The target is a C2 domain-containing protein from Gregarina niphandrodes, possibly a single domain of it.

Target sequence: MQLSVTIHSAAGFQKHTGLVDKTDIYVELQCGAQSWRTSVAKDAGSHGSFEETWTFEADPGLSEILIKACDAKHLQSDELLAQGKIHFDQRPGFFYTGEVALQDDKHGREPCIRMTIQCS

Starting nanobody binder, numbered sequentially along the chain rather than by an antibody scheme: EVQLVESGGGLVQTGDSLRLSCAASGSTSGIDVMAWFRQAPGKQRELVARVKKDGSTNYADFAKVRFTISRDTAKQTVYLQMSSLRPEDTAVYYCAVRSNPIRYWGQGTQVTVSS

Co-folded model of the target and the binder:
């Protein structure tokens, strides 16, 4: 079944110092064996805008998208900032739009992603 | 669904203390994190502090010395003790809880600190 997943924005990655948003963020999605990521939103610690859509054929029976928010590094390995998951129903006409909370136990923040999921 | 009721805000003077309370009701068994955010006029909403079910806490740097978050898991209530309040602490303070993957928000309580 065709699935369209739009990542609208990310928020809540601001450092506890409250200093300038120097965190460059991208969002990685995984659904079964398929994966995708957004472009990098620069200086997006407090808020980053994407408005990027992933459209793919989901394998039958899948109902979960894994979400990772990452800090893009130029000359180092990227850092995982937060992660979560969201359930969807794989049926024609399924629609979700809203805020998905991500878990950040390493830095103790409460980040989120706004996203839309559509099945067709 | 989780409902959140905040209380304890108001108008105070520089140097005063306030204690904010937020009681969660409804489907509360899945709540992992309780938190306070604030939003000053024209600014983005920012995390003040969070507390997990195991009692561990995290604070924004501006809050580390002057504010204390605490949680009563039996009552599903989170508190924010604010001391040595300053005019820059003036904001709407929001209670939030995380019941993965959903975050629920309170309506907010105004804290105004006059000089």
């Amino acid at each position: 079944m065709q699935l369209s997943v739009t990542i609208h924005s990310a928020a809540g990655f601001q450092k506890h110092t409250g200093l300038v948003d120097k965190t460059d963020i991208y969002v990685e999605l995984q659904c079964g064996a398929q994966s995708w990521r957004t472009s990098v939103a620069k200086d997006a610690g407090s808020h980053g805008s994407f408005e990027e859509t992933w459209t793919f054929e989901a394998d039958p029976g899948l109902s979960e998208i894994l979400i990772k928010a990452c800090d893009a590094k130029h000359l180092q390995s990227d850092e995982l900032l937060a992660q979560g998951k969201i359930h969807f129903d794989q049926r024609p006409g399924f629609f979700y739009t809203g805020e998905v909370a991500l878990q950040d136990d390493k830095h103790g923040r409460e980040p989120c992603i706004r996203m839309t999921i559509q099945c067709s | 669904e989780v409902q959140l009721v905040e209380s304890g805000g108001g108008l105070v003077q520089t140097g005063d203390s306030l204690r904010l309370s937020c009681a969660a009701s409804g489907s509360t068994s899945g709540i992992d994190v309780m938190a306070w955010f604030r939003q000053a006029p024209g600014k983005q909403r920012e995390l003040v502090a969070r507390v997990k079910k195991d009692g561990s806490t995290n604070y924004a740097d501006f809050a580390k010395v002057r504010f204390t978050i605490s949680r009563d898991t039996a009552k599903q209530t989170v508190y924010l003790q604010m001391s040595s309040l300053r005019p820059e602490d003036t904001a709407v303070y929001y209670c939030a809880v995380r019941s993965n993957p959903i975050r629920y928000w309170g309506q907010g309580t105004q804290v105004t600190v006059s000089s």

All structures and effects described here come from computational prediction, not from measurement.

The first mutant carries Arg103Tyr in the binder's CDR3. The original arginine forms salt bridges with target Glu99 and Glu110, lies against Ala101 and Glu110, and hydrogen-bonds to the backbone of Glu110 and Pro111. The edit is predicted to be strongly deleterious, and the starting sequence remains the working design. The mutant cannot be placed reliably on the target, so its contacts are unknown. Tyrosine can donate a hydrogen bond, but a neutral, rigid ring is probably a poor substitute for a flexible, positively charged side chain between acidic residues.

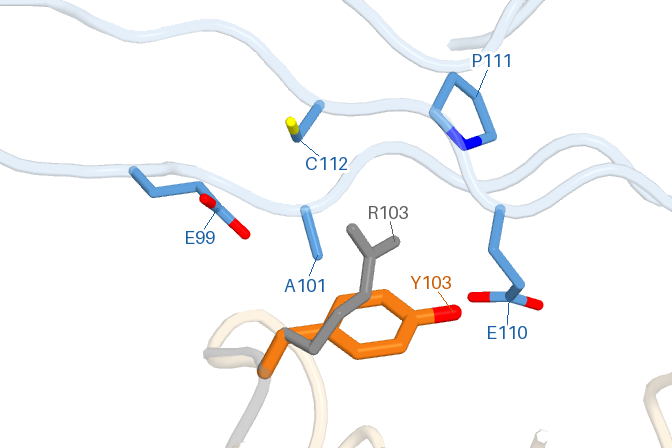
Arg103Tyr is laid onto the earlier design's pose near target Glu99, Ala101 and Glu110, with the old side chain in gray, the new one in orange and target residues in blue. The close-ups each come from a single predicted structure, whose polar contacts are dashed; the text goes by what most predictions agree on, which may be fewer bonds.

Arg50Met alters CDR2, where the binder's arginine also pairs with target Glu110. It rests against that residue and Gly108, and hydrogen-bonds to the backbone of Gly108 and Arg109. The modelled interface deteriorates sharply, and Arg50 is kept. No dependable binding arrangement emerges. Methionine retains much of arginine's length but has neither its charge nor its hydrogen-bond donors, which suggests that filling the space beside this target loop is not enough.

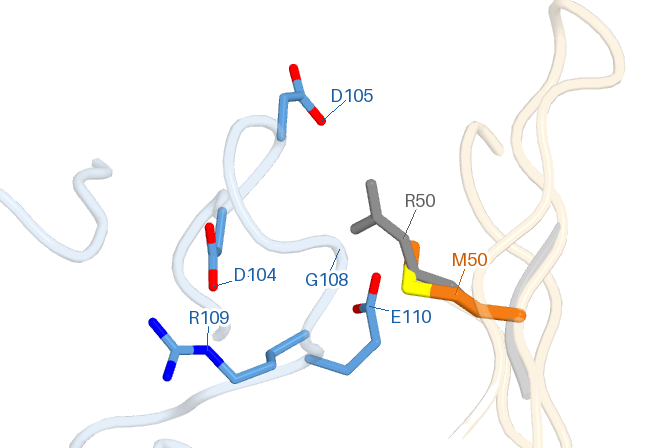
Arg50Met is superimposed on the earlier design's pose beside target Asp105, Gly108, Arg109 and Glu110.

The next mutant combines Pro101Asn and Arg103Phe in CDR3. Binder Pro101 makes a backbone-to-backbone hydrogen bond with target Ala101, while Arg103 bridges the target's Glu99 and Glu110. The pair is heavily disfavored by the calculation and is discarded. With the complex too uncertain to inspect, the effects of the two edits cannot be separated. Loss of the arginine is a plausible cause, given the result with tyrosine, and the mutant says little about asparagine at position 101.

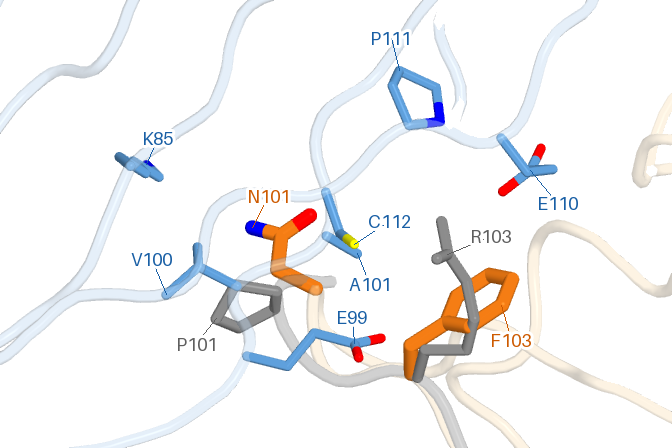
Pro101Asn and Arg103Phe are overlaid on the earlier design's pose, with target Glu99, Val100, Ala101 and Glu110 nearby.

Ser56Thr adds a methyl group to a CDR2 residue that has no persistent contact with the target. This mutant is a better predicted binder and becomes the working design. Threonine makes no lasting contact either, and binder Arg50 loses its hydrogen bond to the backbone of target Gly108, so the contacts do not account for the gain. A side chain branched at the beta carbon may steady the local backbone, though that is conjecture.

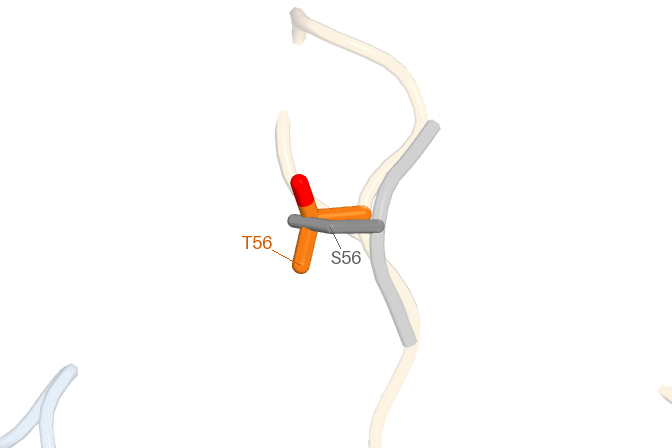
Ser56Thr is shown in close-up, with no target residue near enough to be drawn.

On this Thr56 background, Asn58Gly removes a CDR2 side chain that sits against target Gly108. The edit is expected to hurt considerably and is not retained. The calculation no longer settles on a trustworthy complex. Because the target's glycine has no side chain, close packing here depends on the binder reaching its backbone. A glycine on the binder too would probably leave a gap, and could make CDR2 more flexible.

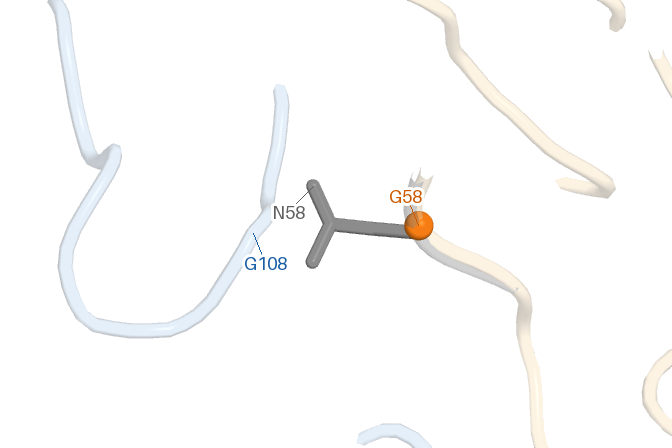
Asn58Gly is laid onto the earlier design's pose opposite target Gly108.

Pro101Met and Arg103Thr are then introduced together. They replace the binder proline whose backbone bonds to target Ala101 and the arginine that engages Glu99, Glu110 and Pro111. The result is a far poorer predicted binder, so the working design is unchanged. Neither new residue can be assigned contacts with any assurance. Threonine is uncharged and much shorter than arginine, which could explain the loss, but this mutant alone cannot rule out a contribution from methionine.

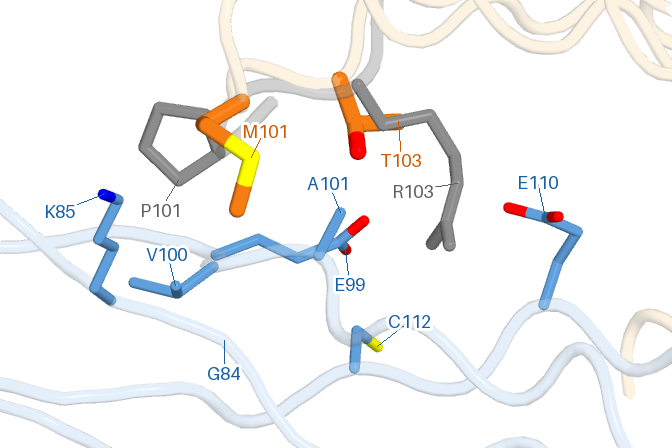
Pro101Met and Arg103Thr are superimposed on the earlier design's pose near target Lys85, Glu99, Ala101 and Glu110.

Arg50Pro returns to CDR2. In the working design, binder Arg50 now forms salt bridges with target Asp105 as well as Glu110, while still touching Gly108 and bonding to the backbone of Arg109. The calculation strongly disfavors the edit, which is dropped. The mutant's position on the target is poorly defined. Proline removes all of the arginine's polar interactions and, lacking a backbone NH, may also distort the binder. Since methionine fares badly too, the lost charge and hydrogen bonds are the simpler common explanation.

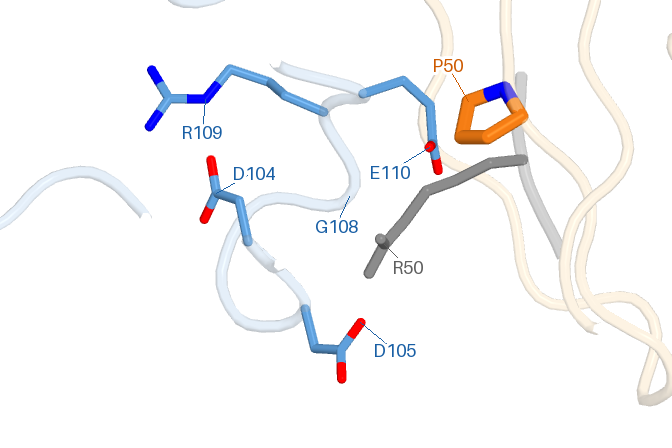
Arg50Pro is shown with target Asp105, Gly108, Arg109 and Glu110.

Arg103Met places a long, unbranched side chain where the binder's arginine lies along target Ala101 and pairs with Glu99 and Glu110. A large deterioration of the modelled interface follows, and the arginine stays. Again there is no credible complex to examine. Methionine is flexible and avoids the bulk of an aromatic ring, so ring shape is unlikely to be the whole problem with the earlier substitutions. What these replacements share is the absence of the positively charged guanidinium group.

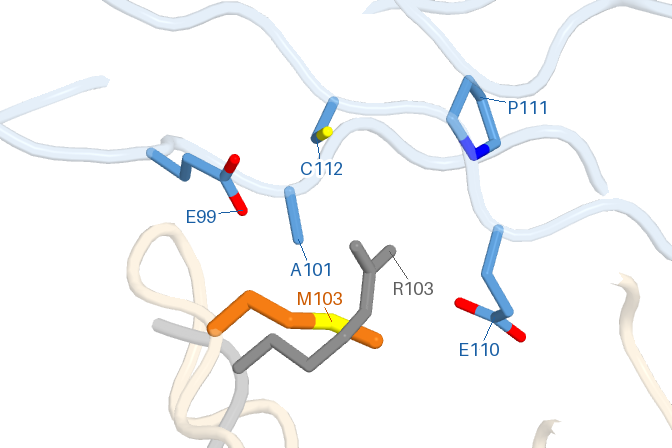
Arg103Met is shown among target Glu99, Ala101, Glu110 and Pro111.

Arg103Thr is next made alone, with binder Pro101 intact, exchanging the same contacts with target Glu99, Glu110 and Pro111 for a short polar side chain. It is predicted to be highly deleterious and is set aside. No reliable docking is obtained. A hydroxyl close to the backbone presumably cannot reach the arginine's partners or offset their charge. This edit is thus sufficient for a loss like that of the Pro101Met and Arg103Thr mutant, leaving the effect of Met101 unknown.

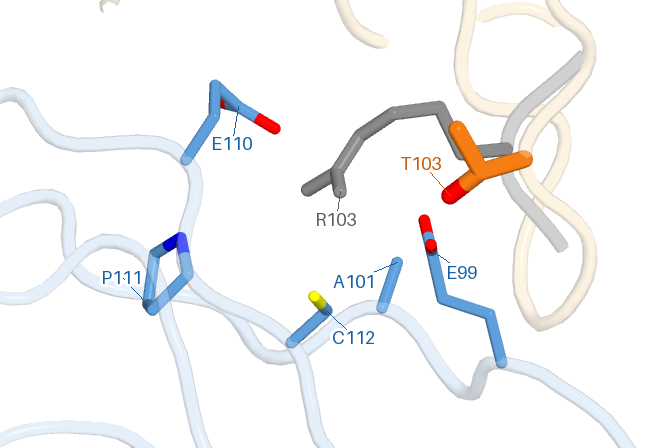
Arg103Thr is overlaid on the earlier design's pose beside target Glu99, Ala101, Glu110 and Pro111.

Another mutant joins Asp32Ser in CDR1 with Pro101Asn in CDR3. Binder Asp32 only grazes target Gln103, and Pro101 has its backbone bond to target Ala101. Together the edits are expected to help, and both enter the working design alongside Thr56. Ser32 has no regular partner, while Asn101 preserves the backbone bond. Binder Arg103 rearranges its contacts: it gives up the salt bridge with Glu99 and the hydrogen bond to Pro111, but now packs against Glu99 and bonds to it backbone to backbone.

Replacing proline may let CDR3 lie more comfortably along the target strand, and removing aspartate may reduce repulsion from an acidic surface. Neither edit is tested alone, so neither can take the credit. Asn101 is at least tolerated here, which supports the view that Arg103Phe was the liability in their earlier pairing.

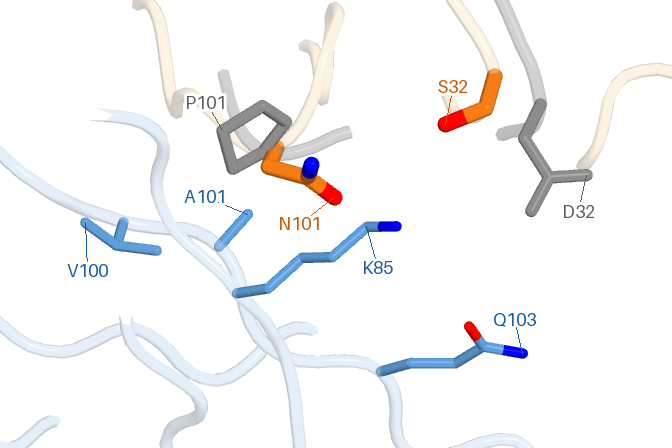
Asp32Ser and Pro101Asn are shown with target Lys85, Val100, Ala101 and Gln103.

Ser99Gln lengthens a binder CDR3 side chain that does not consistently touch the target. The modelled interface improves, and Gln99 is carried forward. The glutamine likewise finds no stable partner on the target, so the contacts offer no explanation. An indirect effect on the shape of CDR3 is possible, since the position lies between the contacting residues Arg98 and Asn101.

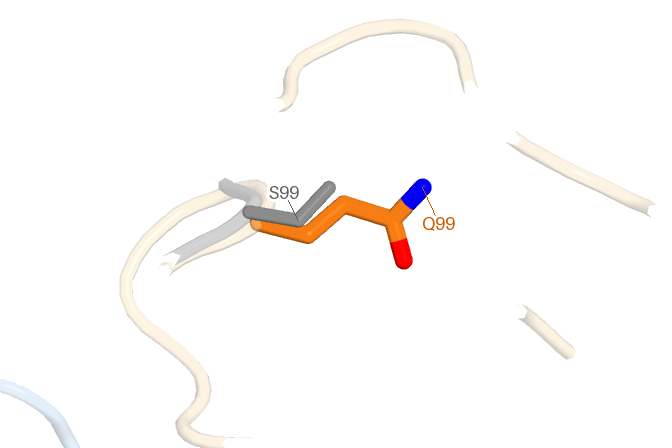
Ser99Gln is shown on the binder, with no target residue close enough to appear.

Val33Tyr enlarges a CDR1 residue that packs against target Glu110. This edit is expected to hurt badly, and valine is retained. The mutant has no well-determined placement on the target. Glu110 is already closely surrounded by binder Phe37, Arg50, Arg98 and Arg103, so a tyrosine ring may crowd the glutamate or displace the arginines that pair with it.

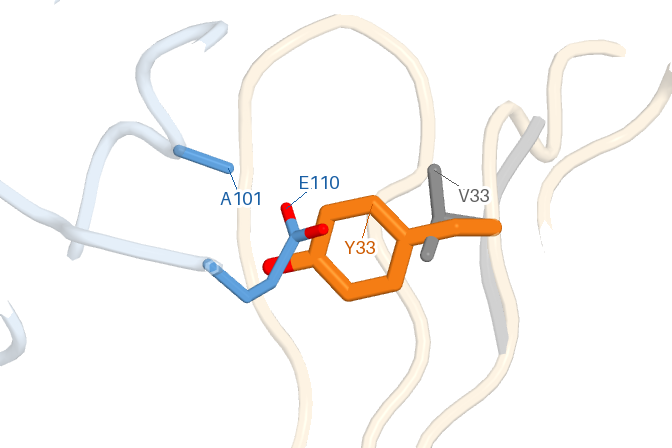
Val33Tyr is laid onto the earlier design's pose near target Ala101 and Glu110.

Lys52Arg keeps the positive charge of a CDR2 residue that forms a salt bridge with target Asp105. The mutant is a poorer predicted binder, though the loss is less severe than with Val33Tyr, and Lys52 remains. Arginine maintains the salt bridge, but elsewhere binder Asp61 loses both its backbone hydrogen bond and its packing with target His16. The larger charged group may shift the binder enough to loosen this separate patch. Preserving a local interaction does not guarantee that the rest of the interface is preserved.

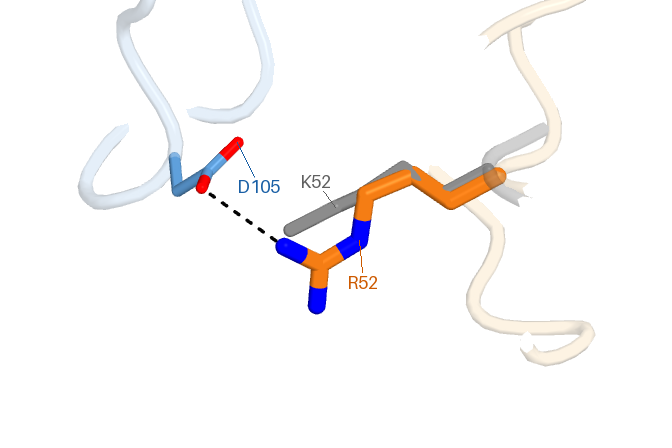
Lys52Arg is shown opposite target Asp105.

Arg98Lys makes the reverse exchange in CDR3, where the binder's arginine forms a salt bridge with target Glu110 and lies against Ala101 and Gln103. The predicted effect is severely deleterious, and the edit is rejected. The complex becomes too uncertain to assign new contacts. Since lysine is also positive, charge alone appears insufficient. Arginine's longer reach and flat guanidinium group may be needed to engage the glutamate while packing against the neighboring target residues.

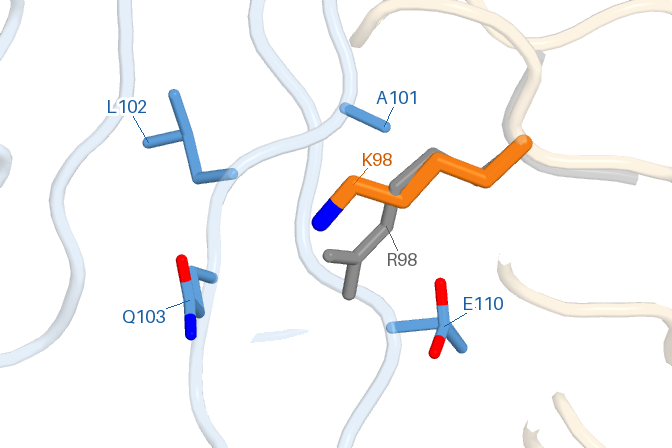
Arg98Lys is superimposed on the earlier design's pose among target Ala101, Leu102, Gln103 and Glu110.

Arg50Gln offers a neutral amide in place of the binder arginine that links target Asp105, Glu110 and the backbone of Arg109. It is disfavored by a wide margin in the calculation, leaving the working design as it was. No convincing bound arrangement is found. Unlike methionine and proline, glutamine has a side chain that donates hydrogen bonds, but it is shorter than arginine and cannot form salt bridges. Taken together, these substitutions suggest that the site requires both reach and positive charge.

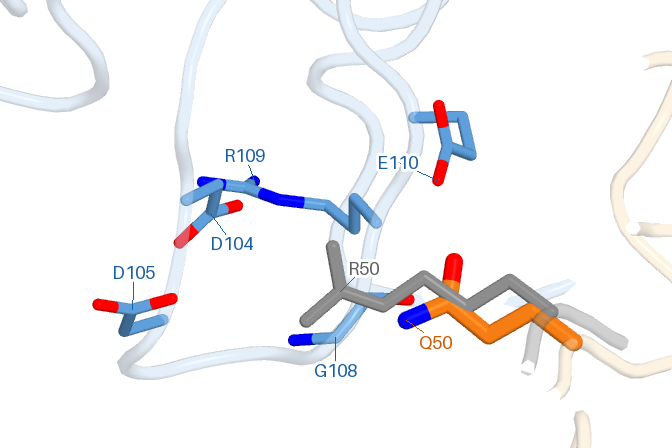
Arg50Gln is overlaid on the earlier design's pose near target Asp105, Gly108, Arg109 and Glu110.

Lys52Arg is also combined with Tyr59Met in CDR2. Binder Lys52 pairs with target Asp105, and the backbone of Tyr59 hydrogen-bonds to target His16. The modelled interface deteriorates, and neither edit is adopted. Arg52 again keeps the salt bridge, but Met59 makes no sustained contact, and binder Asp61 loses its contacts with both His16 and Thr17. Lys52Arg alone already separates Asp61 from His16. The further losses suggest that the tyrosine side chain helps position this stretch of backbone, although Tyr59Met is not tested by itself.

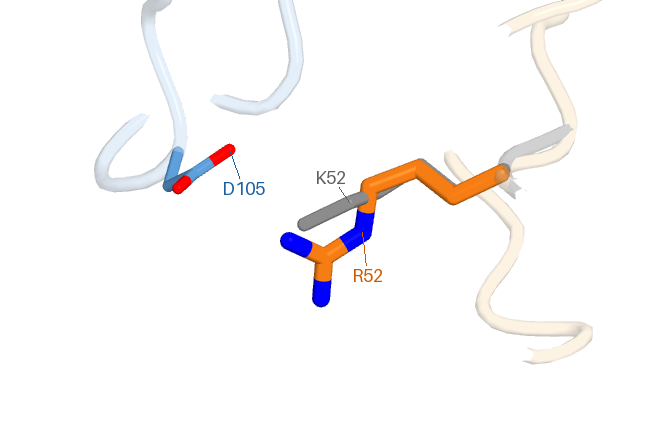
The Lys52Arg edit of this mutant is shown with target Asp105.

The best design overall carries Asp32Ser, Ser56Thr, Ser99Gln and Pro101Asn. It is a far better predicted binder than the starting nanobody, and its interface is modelled with moderate confidence.

Final sequence: EVQLVESGGGLVQTGDSLRLSCAASGSTSGISVMAWFRQAPGKQRELVARVKKDGTTNYADFAKVRFTISRDTAKQTVYLQMSSLRPEDTAVYYCAVRQNNIRYWGQGTQVTVSS

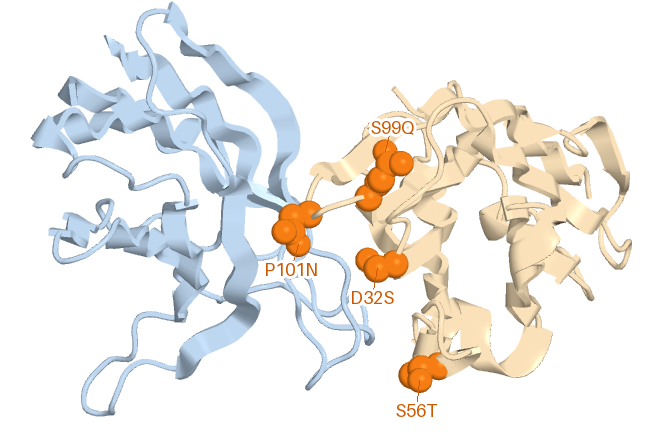
The whole final complex is shown with the target in pale blue, the binder in pale orange and the side chains that differ from the start as orange spheres.

Against this target, the predictions favor a binder that surrounds Glu110 with arginines at positions 50, 98 and 103. Every neutral replacement tried at 50 or 103 is strongly disfavored, as is lysine at 98. Beside them, the calculation prefers compact valine to tyrosine at binder position 33, asparagine to glycine at 58 against target Gly108, and lysine to arginine at 52 opposite target Asp105.

Backbone hydrogen bonds extend the modelled interface, joining binder Asn101 and Arg103 to target Ala101 and Glu99, and binder Tyr59 and Asp61 to target His16. Binder Phe37 and Leu47 pack against target Glu110 and Arg109, and binder Ile102 against target Ile86 and Tyr96, though these positions are untested. The favored edits are Thr56, Gln99 and the Ser32 and Asn101 pair, all polar residues whose side chains make no steady target contact. The predictions therefore favor refining such supporting positions while avoiding lost charge or added bulk around Glu110, and any edit that loosens the hold on His16.